Biochemist: The target is a DUF2258 domain-containing protein from Nitrososphaerota.

Target sequence: MPKLQTGTVIVGYYATKIRRALFAQNRELLKTGQLEASEVARAAGELNQKLYTALVEKLVLSKGDIVRVEIEYTVENSKIIWNFDSLKVGVYRRVDPDTVEAALKAIRQEKLQVEANG

Starting nanobody, numbered sequentially: QVQLQESGGGLVQPGGSLRLSCAASGSIFSILFSGWYRQAPGKQREPVAISEDEDNQSYAEPVKGRFTISRDNAQNKVYLQMNSLKPEDTAVYYCWLLGYNDDPISWGQGTQVTVSS

Modelled complex:
């Protein structure tokens, strides 16, 4: 059973990575006409739309956050059929920038204190 | 919404050459994938060429070595150079594009290529 895997990608690129992977995996079928480019694009769009709902609308991930997507599918009668029961998504969020800045503030206070005393 | 217009078709003798052009109008976009299909009278539409980037092109066996797909990303154009044309290449040729932000694939209206003595 064919499996699409993105590996580690940023949220801003997951949709493009899925399109590229799906076209690459089906290159021979596209070349012989057993699968049309419109069907590959349609299937990628279907998956990407469902992932957009989960990643962007529900989880509210930023474009710089990281995801990993894995899903199995079949090609039957010139159609790509996703097995959504097999869908696995890893999600990795960046630490909030204000939290990071607050942690860095002590370093900057030390620098200002050194310059004022020096 | 992107609209595509093919041009460069026409009547040519066997052994001749044509260069098809596909121009995108509407919003500016980056081309991720592009390709050409053709359909002869009474036949199903068949793939001709697919471009995944500047270094990854695939061709259908009947046209391999004779046709070359290329693109001009600055002008948002895709080309099909057709050399050593044969009567069996007679068909309406359609381009398609898939951009970075364009989820549905875009199709052109088609341009007629006729190869006859």
């Amino acid at each position: 059973m064919p499996k699409l895997q993105t590996g580690t990608v940023i949220v801003g690129y997951y949709a493009t990575k899925i399109r590229r992977a799906l076209f690459a995996q089906n290159r021979e079928l596209l070349k012989t006409g057993q699968l049309e480019a419109s069907e590959v694009a349609r299937a990628a769009g279907e998956l990407n739309q469902k992932l957009y709902t989960a990643l962007v609308e529900k989880l509210v991930l930023s474009k710089g956050d990281i995801v990993r997507v894995e899903i199995e599918y079949t090609v039957e009668n010139s159609k790509i059929i996703w097995n959504f029961d097999s869908l696995k998504v890893g999600v990795y969020r960046r630490v909030d920038p204000d939290t990071v800045e607050a942690a860095l503030k002590a370093i900057r206070q030390e620098k200002l204190q050194v310059e004022a005393n020096g | 919404q992107v609209q595509l217009q093919e041009s460069g078709g026409g009547l040519v003798q066997p052994g001749g050459s044509l260069r098809l052009s596909c121009a995108a109008s509407g919003s500016i976009f980056s081309i991720l994938f592009s390709g050409w299909y053709r359909q002869a009278p009474g036949k199903q539409r068949e793939p001709v060429a697919i471009s995944e980037d500047e270094d990854n092109q695939s061709y259908a066996e009947p046209v391999k070595g004779r046709f070359t797909i290329s693109r001009d990303n600055a002008q948002n154009k895709v080309y099909l150079q057709m050399n050593s044309l044969k009567p069996e290449d007679t068909a309406v040729y359609y381009c398609w594009l898939l951009g970075y932000n364009d989820d549905p694939i875009s199709w052109g209206q088609g341009t007629q290529v006729t190869v006859s003595s």

Structural biologist: Every structure and binding effect here is computed, not measured.

Biochemist: What does L32E+G99T+D102S do to the nanobody?

Structural biologist: The modelled interface improves, making this the working design. In CDR1, L32 rested against target T16, whereas E32 forms a salt bridge with target R19. In CDR3, T99 loses glycine's faint contact with R19, and S102 gains one. Pairing an acid with arginine plausibly helps, but the three substitutions share the credit.

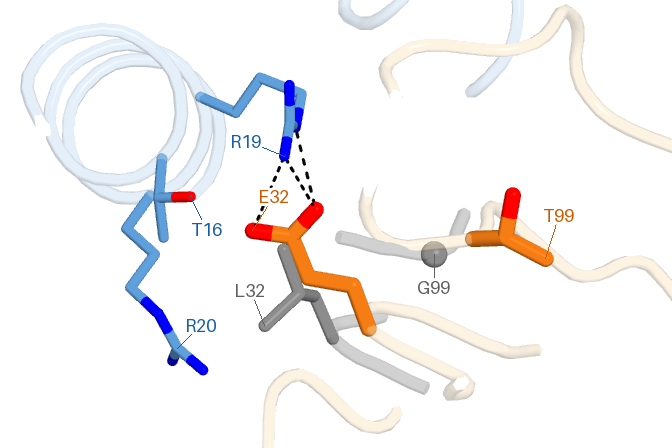
L32E and G99T near target T16, R19 and R20, with old side chains gray, new ones orange and target residues blue. The close-ups each come from a single predicted structure, whose polar contacts are dashed; the discussion ignores those that don't recur across predictions.

Biochemist: From there, what about D53E+Y100D+S102G?

Structural biologist: It scores far below the working design and has no reliable placement on the target. Binder Y100 lay against target T16 and hydrogen-bonded to R19 through its backbone, while S102 grazed R19 and D53 made no lasting contact. Losing the aromatic ring, or loosening CDR3 with glycine, could be responsible.

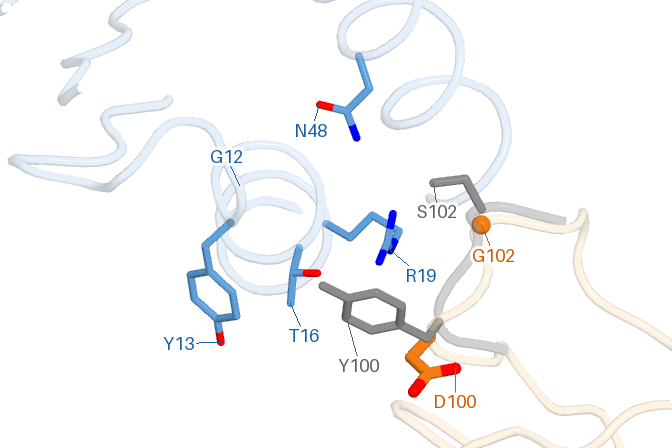
Y100D and S102G with target G12, Y13, T16, R19 and N48.

Biochemist: And F33L+S58M+Y59F?

Structural biologist: That is expected to be a much weaker binder, and its docking is uncertain. Binder F33 covered target R19, R20 and F23, and S58 in CDR2 sat against R27 and K31, with Y59 just reaching K31. Leucine may fit poorly or methionine may crowd its neighbours; this step cannot separate them.

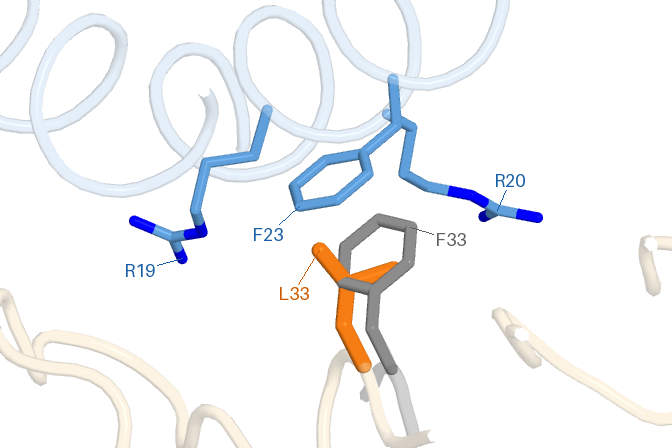
F33L beside target R19, R20 and F23.

Biochemist: What happens with E32I alone?

Structural biologist: The modelled interface deteriorates sharply, leaving no dependable binding mode. Isoleucine cannot make the salt bridge to target R19, which suggests the acid matters here.

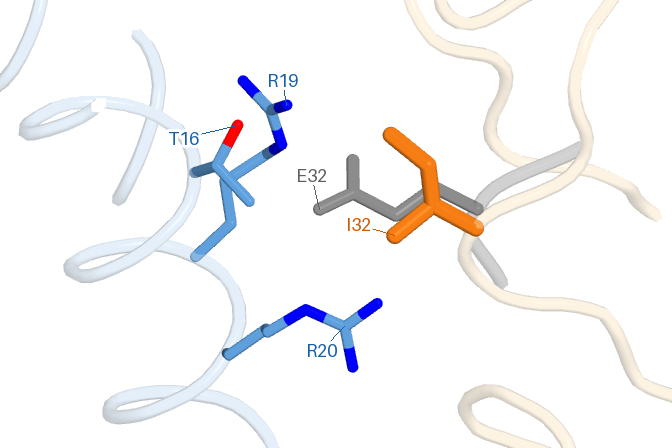
E32I, overlaid on the earlier design's pose, near target T16, R19 and R20.

Biochemist: How does Y59E+S102W fare?

Structural biologist: It comes out far behind in the prediction, without a credible docked position. Binder Y59 and S102 only brushed target K31 and R19, respectively, so lost contacts explain little. Tryptophan may be too bulky, or glutamate may unsettle CDR2.

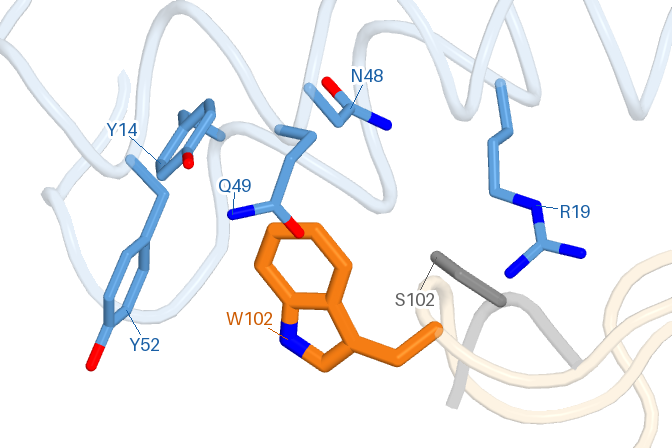
S102W with target Y14, R19, N48, Q49 and Y52.

Biochemist: The next step is N56T, in CDR2.

Structural biologist: This is expected to be a much stronger binder, and it becomes the working design. Both asparagine and threonine only skim target R27, so the contacts don't explain the gain. Threonine's branched side chain might steady the loop.

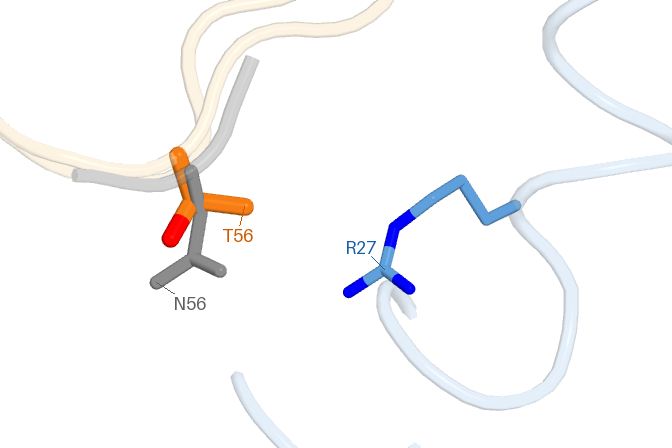
N56T beside target R27.

Biochemist: With T56 in place, what does E32S+S58Y give?

Structural biologist: It scores far lower, and the prediction cannot settle on a complex. Serine gives up binder E32's salt bridge to target R19, while tyrosine puts a large ring where little S58 met target R27 and K31. Either could be costly.

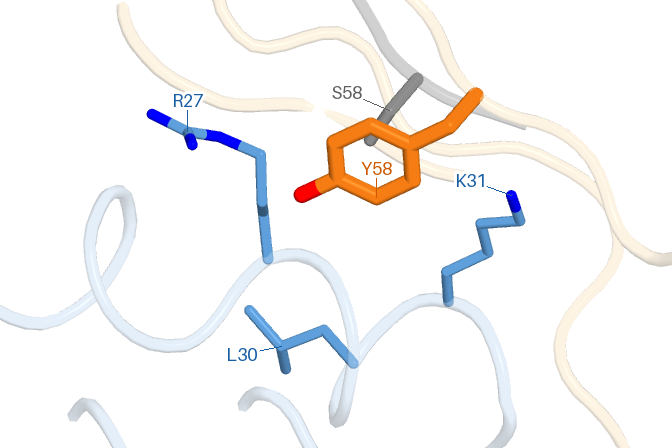
S58Y near target R27, L30 and K31.

Biochemist: What about F33L+W96D?

Structural biologist: The variant falls far behind in the prediction, with its placement in doubt. Binder F33 lay across target R19, R20 and F23, and W96 in CDR3 leaned on A37. Aspartate would bring a charge to a nonpolar contact, which is usually unfavourable, though leucine may also contribute.

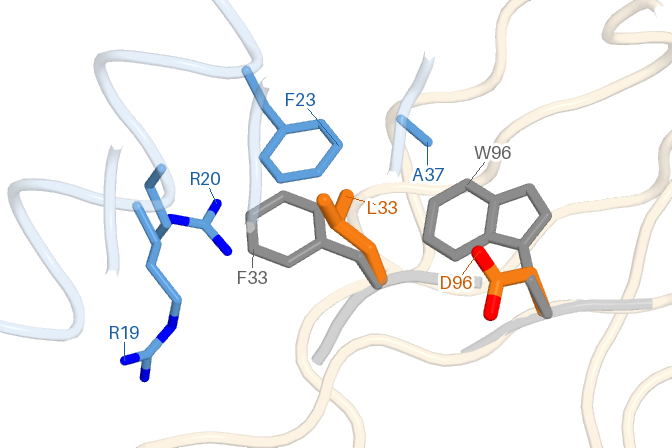
F33L and W96D, overlaid on the earlier design's pose, with target R19, R20, F23 and A37.

Biochemist: And S58D by itself?

Structural biologist: The modelled interface deteriorates badly. Aspartate keeps serine's contacts with target R27 and K31 and adds salt bridges to both. Elsewhere, binder E32 gains a bridge to target R20 and binder I50 shifts from L30 to F23, while binder F33 loses R19. I infer that the new charge pairs don't repay the rearrangement and the cost of stripping water from aspartate.

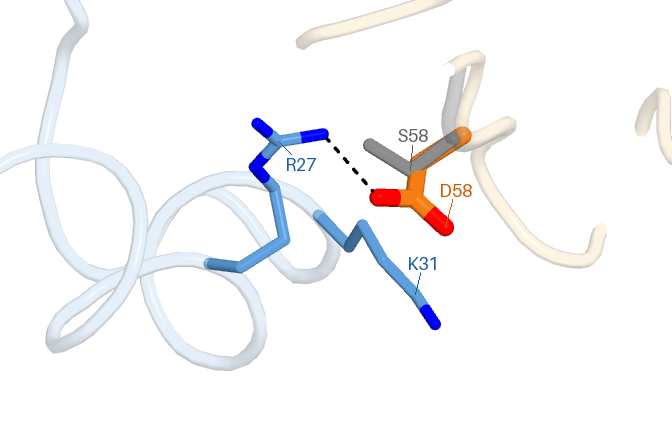
S58D alongside target R27 and K31.

Biochemist: What comes of F33I+S34A in CDR1?

Structural biologist: It scores above the working design and replaces it. I33 keeps target R20 and F23 but lets go of R19, and position 34 stays off the target as either residue. Binder E32, Y37 and E52 gain contact with target T16, A37 and A24, respectively, while binder D53 loses a salt bridge to R20. The smaller side chains may let the surfaces settle together, though neither substitution is tested alone.

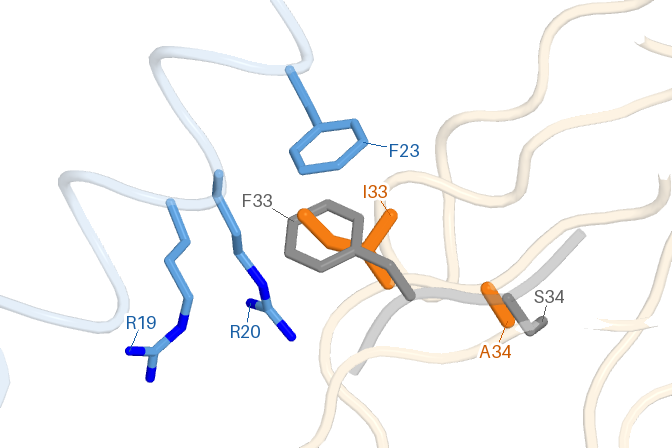
F33I and S34A near target R19, R20 and F23.

Biochemist: On that background, what does E32W do?

Structural biologist: A much weaker binder is expected, with no trustworthy pose. Glutamate lay against target T16, hydrogen-bonded to it and formed the salt bridge to R19. Tryptophan is bulky and uncharged, and as with isoleucine, losing the acid is a likely cause.

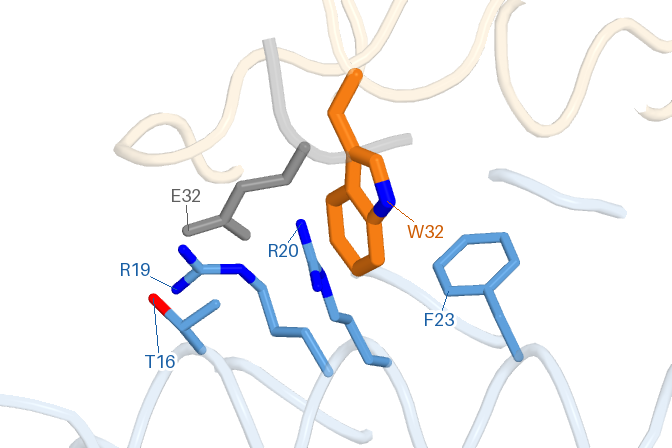
E32W with target T16, R19, R20 and F23.

Biochemist: How about E54D?

Structural biologist: It scores far below the working design, and the docking becomes unreliable. Binder E54 had no persistent contact with the target and the charge is unchanged, so the contacts offer no explanation. The shorter side chain might alter the shape of CDR2.

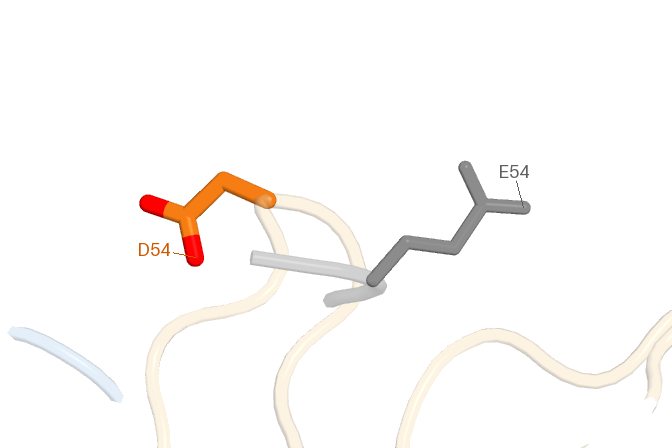
E54D overlaid on the earlier design's pose, with no target residue close enough to draw.

Biochemist: What is the effect of Y100H?

Structural biologist: The prediction comes out about level, so tyrosine stays. Its backbone hydrogen bond to target R19 gives way to light contacts between histidine and target G12, T16 and R19. Apparently either ring is acceptable.

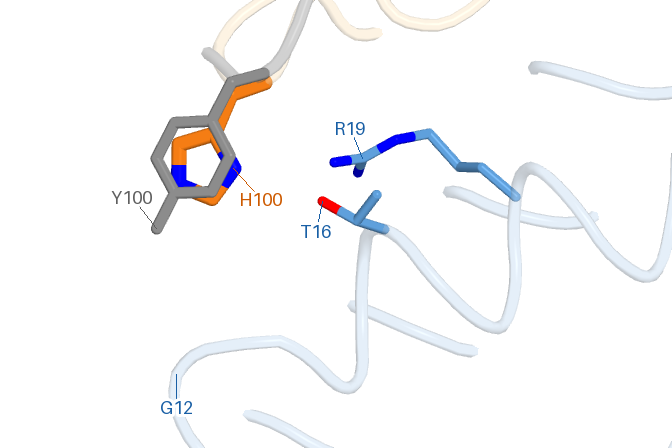
Y100H near target G12, T16 and R19.

Biochemist: And the combination S58T+Y100H?

Structural biologist: It scores much the same and is not kept. T58 rests on target R27 and K31 as serine did, and H100 retains the backbone bond to R19 while hydrogen-bonding to T16. Binder E61 gains a salt bridge to target K31, and binder R71 leaves the like-charged R20, but E52 fits less closely against target R27. These shifts may cancel out.

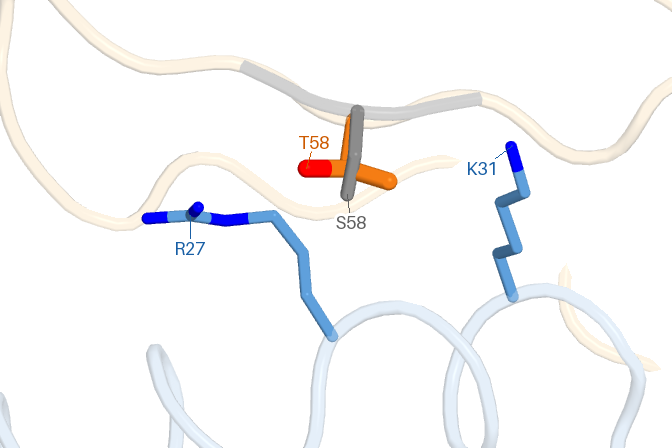
S58T beside target R27 and K31.

Biochemist: What does S30R do in CDR1?

Structural biologist: The modelled interface is essentially no better or worse, so serine remains. Neither side chain holds on to the target, which probably explains the tolerance, although binder E52 again loses some contact with target R27.

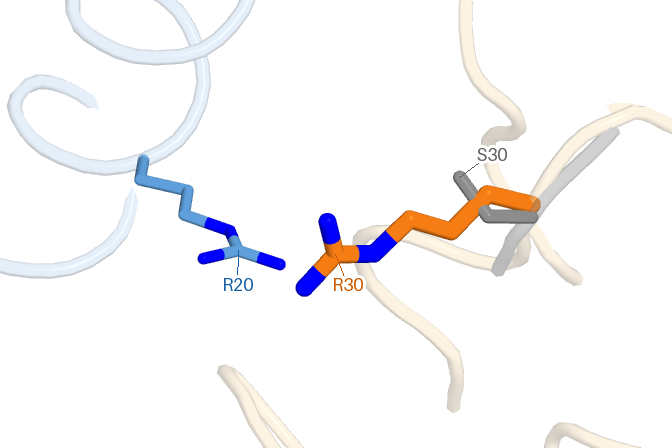
S30R with target R20.

Biochemist: What about Y59F on its own?

Structural biologist: It scores about even, and the working design is unchanged. Both rings only graze target K31, so the hydroxyl seems dispensable. That points toward F33L or S58M as the trouble in the earlier triple substitution, though the background has since changed.

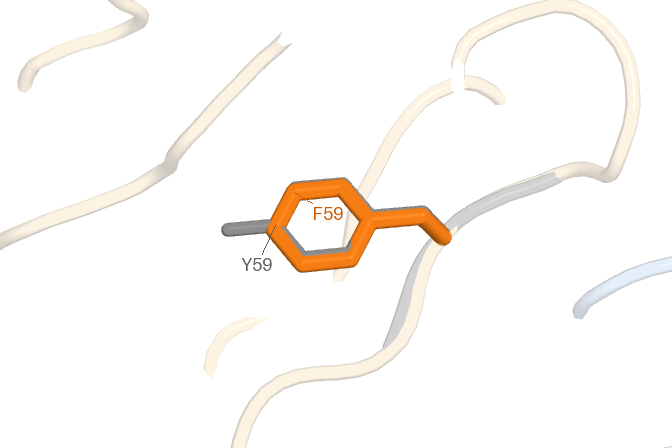
Y59F, with no target residue near enough to draw.

Biochemist: And T56A+S58T+Y59R?

Structural biologist: It comes out far behind in the prediction. A56 loses threonine's light touch on target R27, while T58 and R59 keep their predecessors' contacts. Binder E52 loses target A24 and R27, salt bridge included, and moves against F23. New contacts from binder E32 and D53 to target R20 evidently don't compensate. Since S58T was tolerated alongside Y100H, I suspect the loss of T56 or the arginine near target K31.

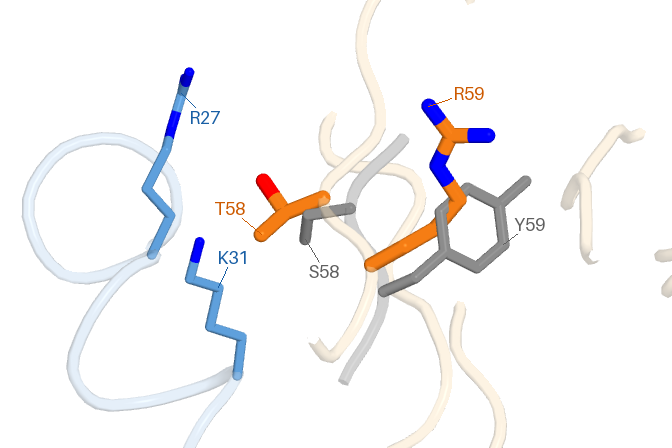
S58T and Y59R with target R27 and K31.

Biochemist: Which design is best overall?

Structural biologist: The one carrying L32E+F33I+S34A+N56T+G99T+D102S. It is expected to be a much stronger binder than the starting nanobody, and its interface is predicted with confidence.

Final sequence: QVQLQESGGGLVQPGGSLRLSCAASGSIFSIEIAGWYRQAPGKQREPVAISEDEDTQSYAEPVKGRFTISRDNAQNKVYLQMNSLKPEDTAVYYCWLLTYNSDPISWGQGTQVTVSS

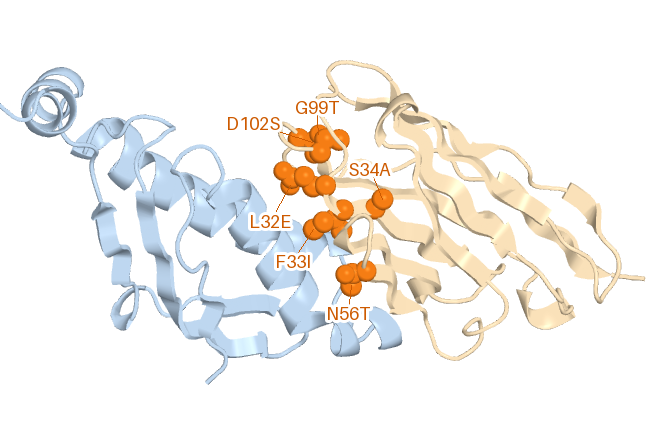
The whole final complex, with the target pale blue, the binder pale orange and side chains that differ from the start as orange spheres.

Biochemist: So what does this target want from a binder?

Structural biologist: The predictions favor well-placed acids around a nonpolar centre on this largely helical surface. Binder E32 pairs with target R19 and binder E52 with R27, while framework R45 meets target E36. Among the nonpolar contacts, binder I33 and W96 cover target F23, I50 meets L30, and L98 and I105 reach A41. Binder Y37 hydrogen-bonds to the backbone of target A37, and P47 lies against K31 to G33. Several of these positions are never varied, so their preferences are inferred from the structure alone.

The predictions also favor threonine at binder position 56, a small neutral serine or threonine at 58, and a ring such as tyrosine or histidine at 100. Position 30 tolerates arginine, and 59 tolerates phenylalanine. They argue against replacing E32 with a hydrophobic residue, shortening E54, or putting aspartate at 58 despite its salt bridges. Bulk at 58 or 102, leucine at 33, charge at 59 and aspartate at 96 or 100 also look risky, though that evidence comes only from combined substitutions.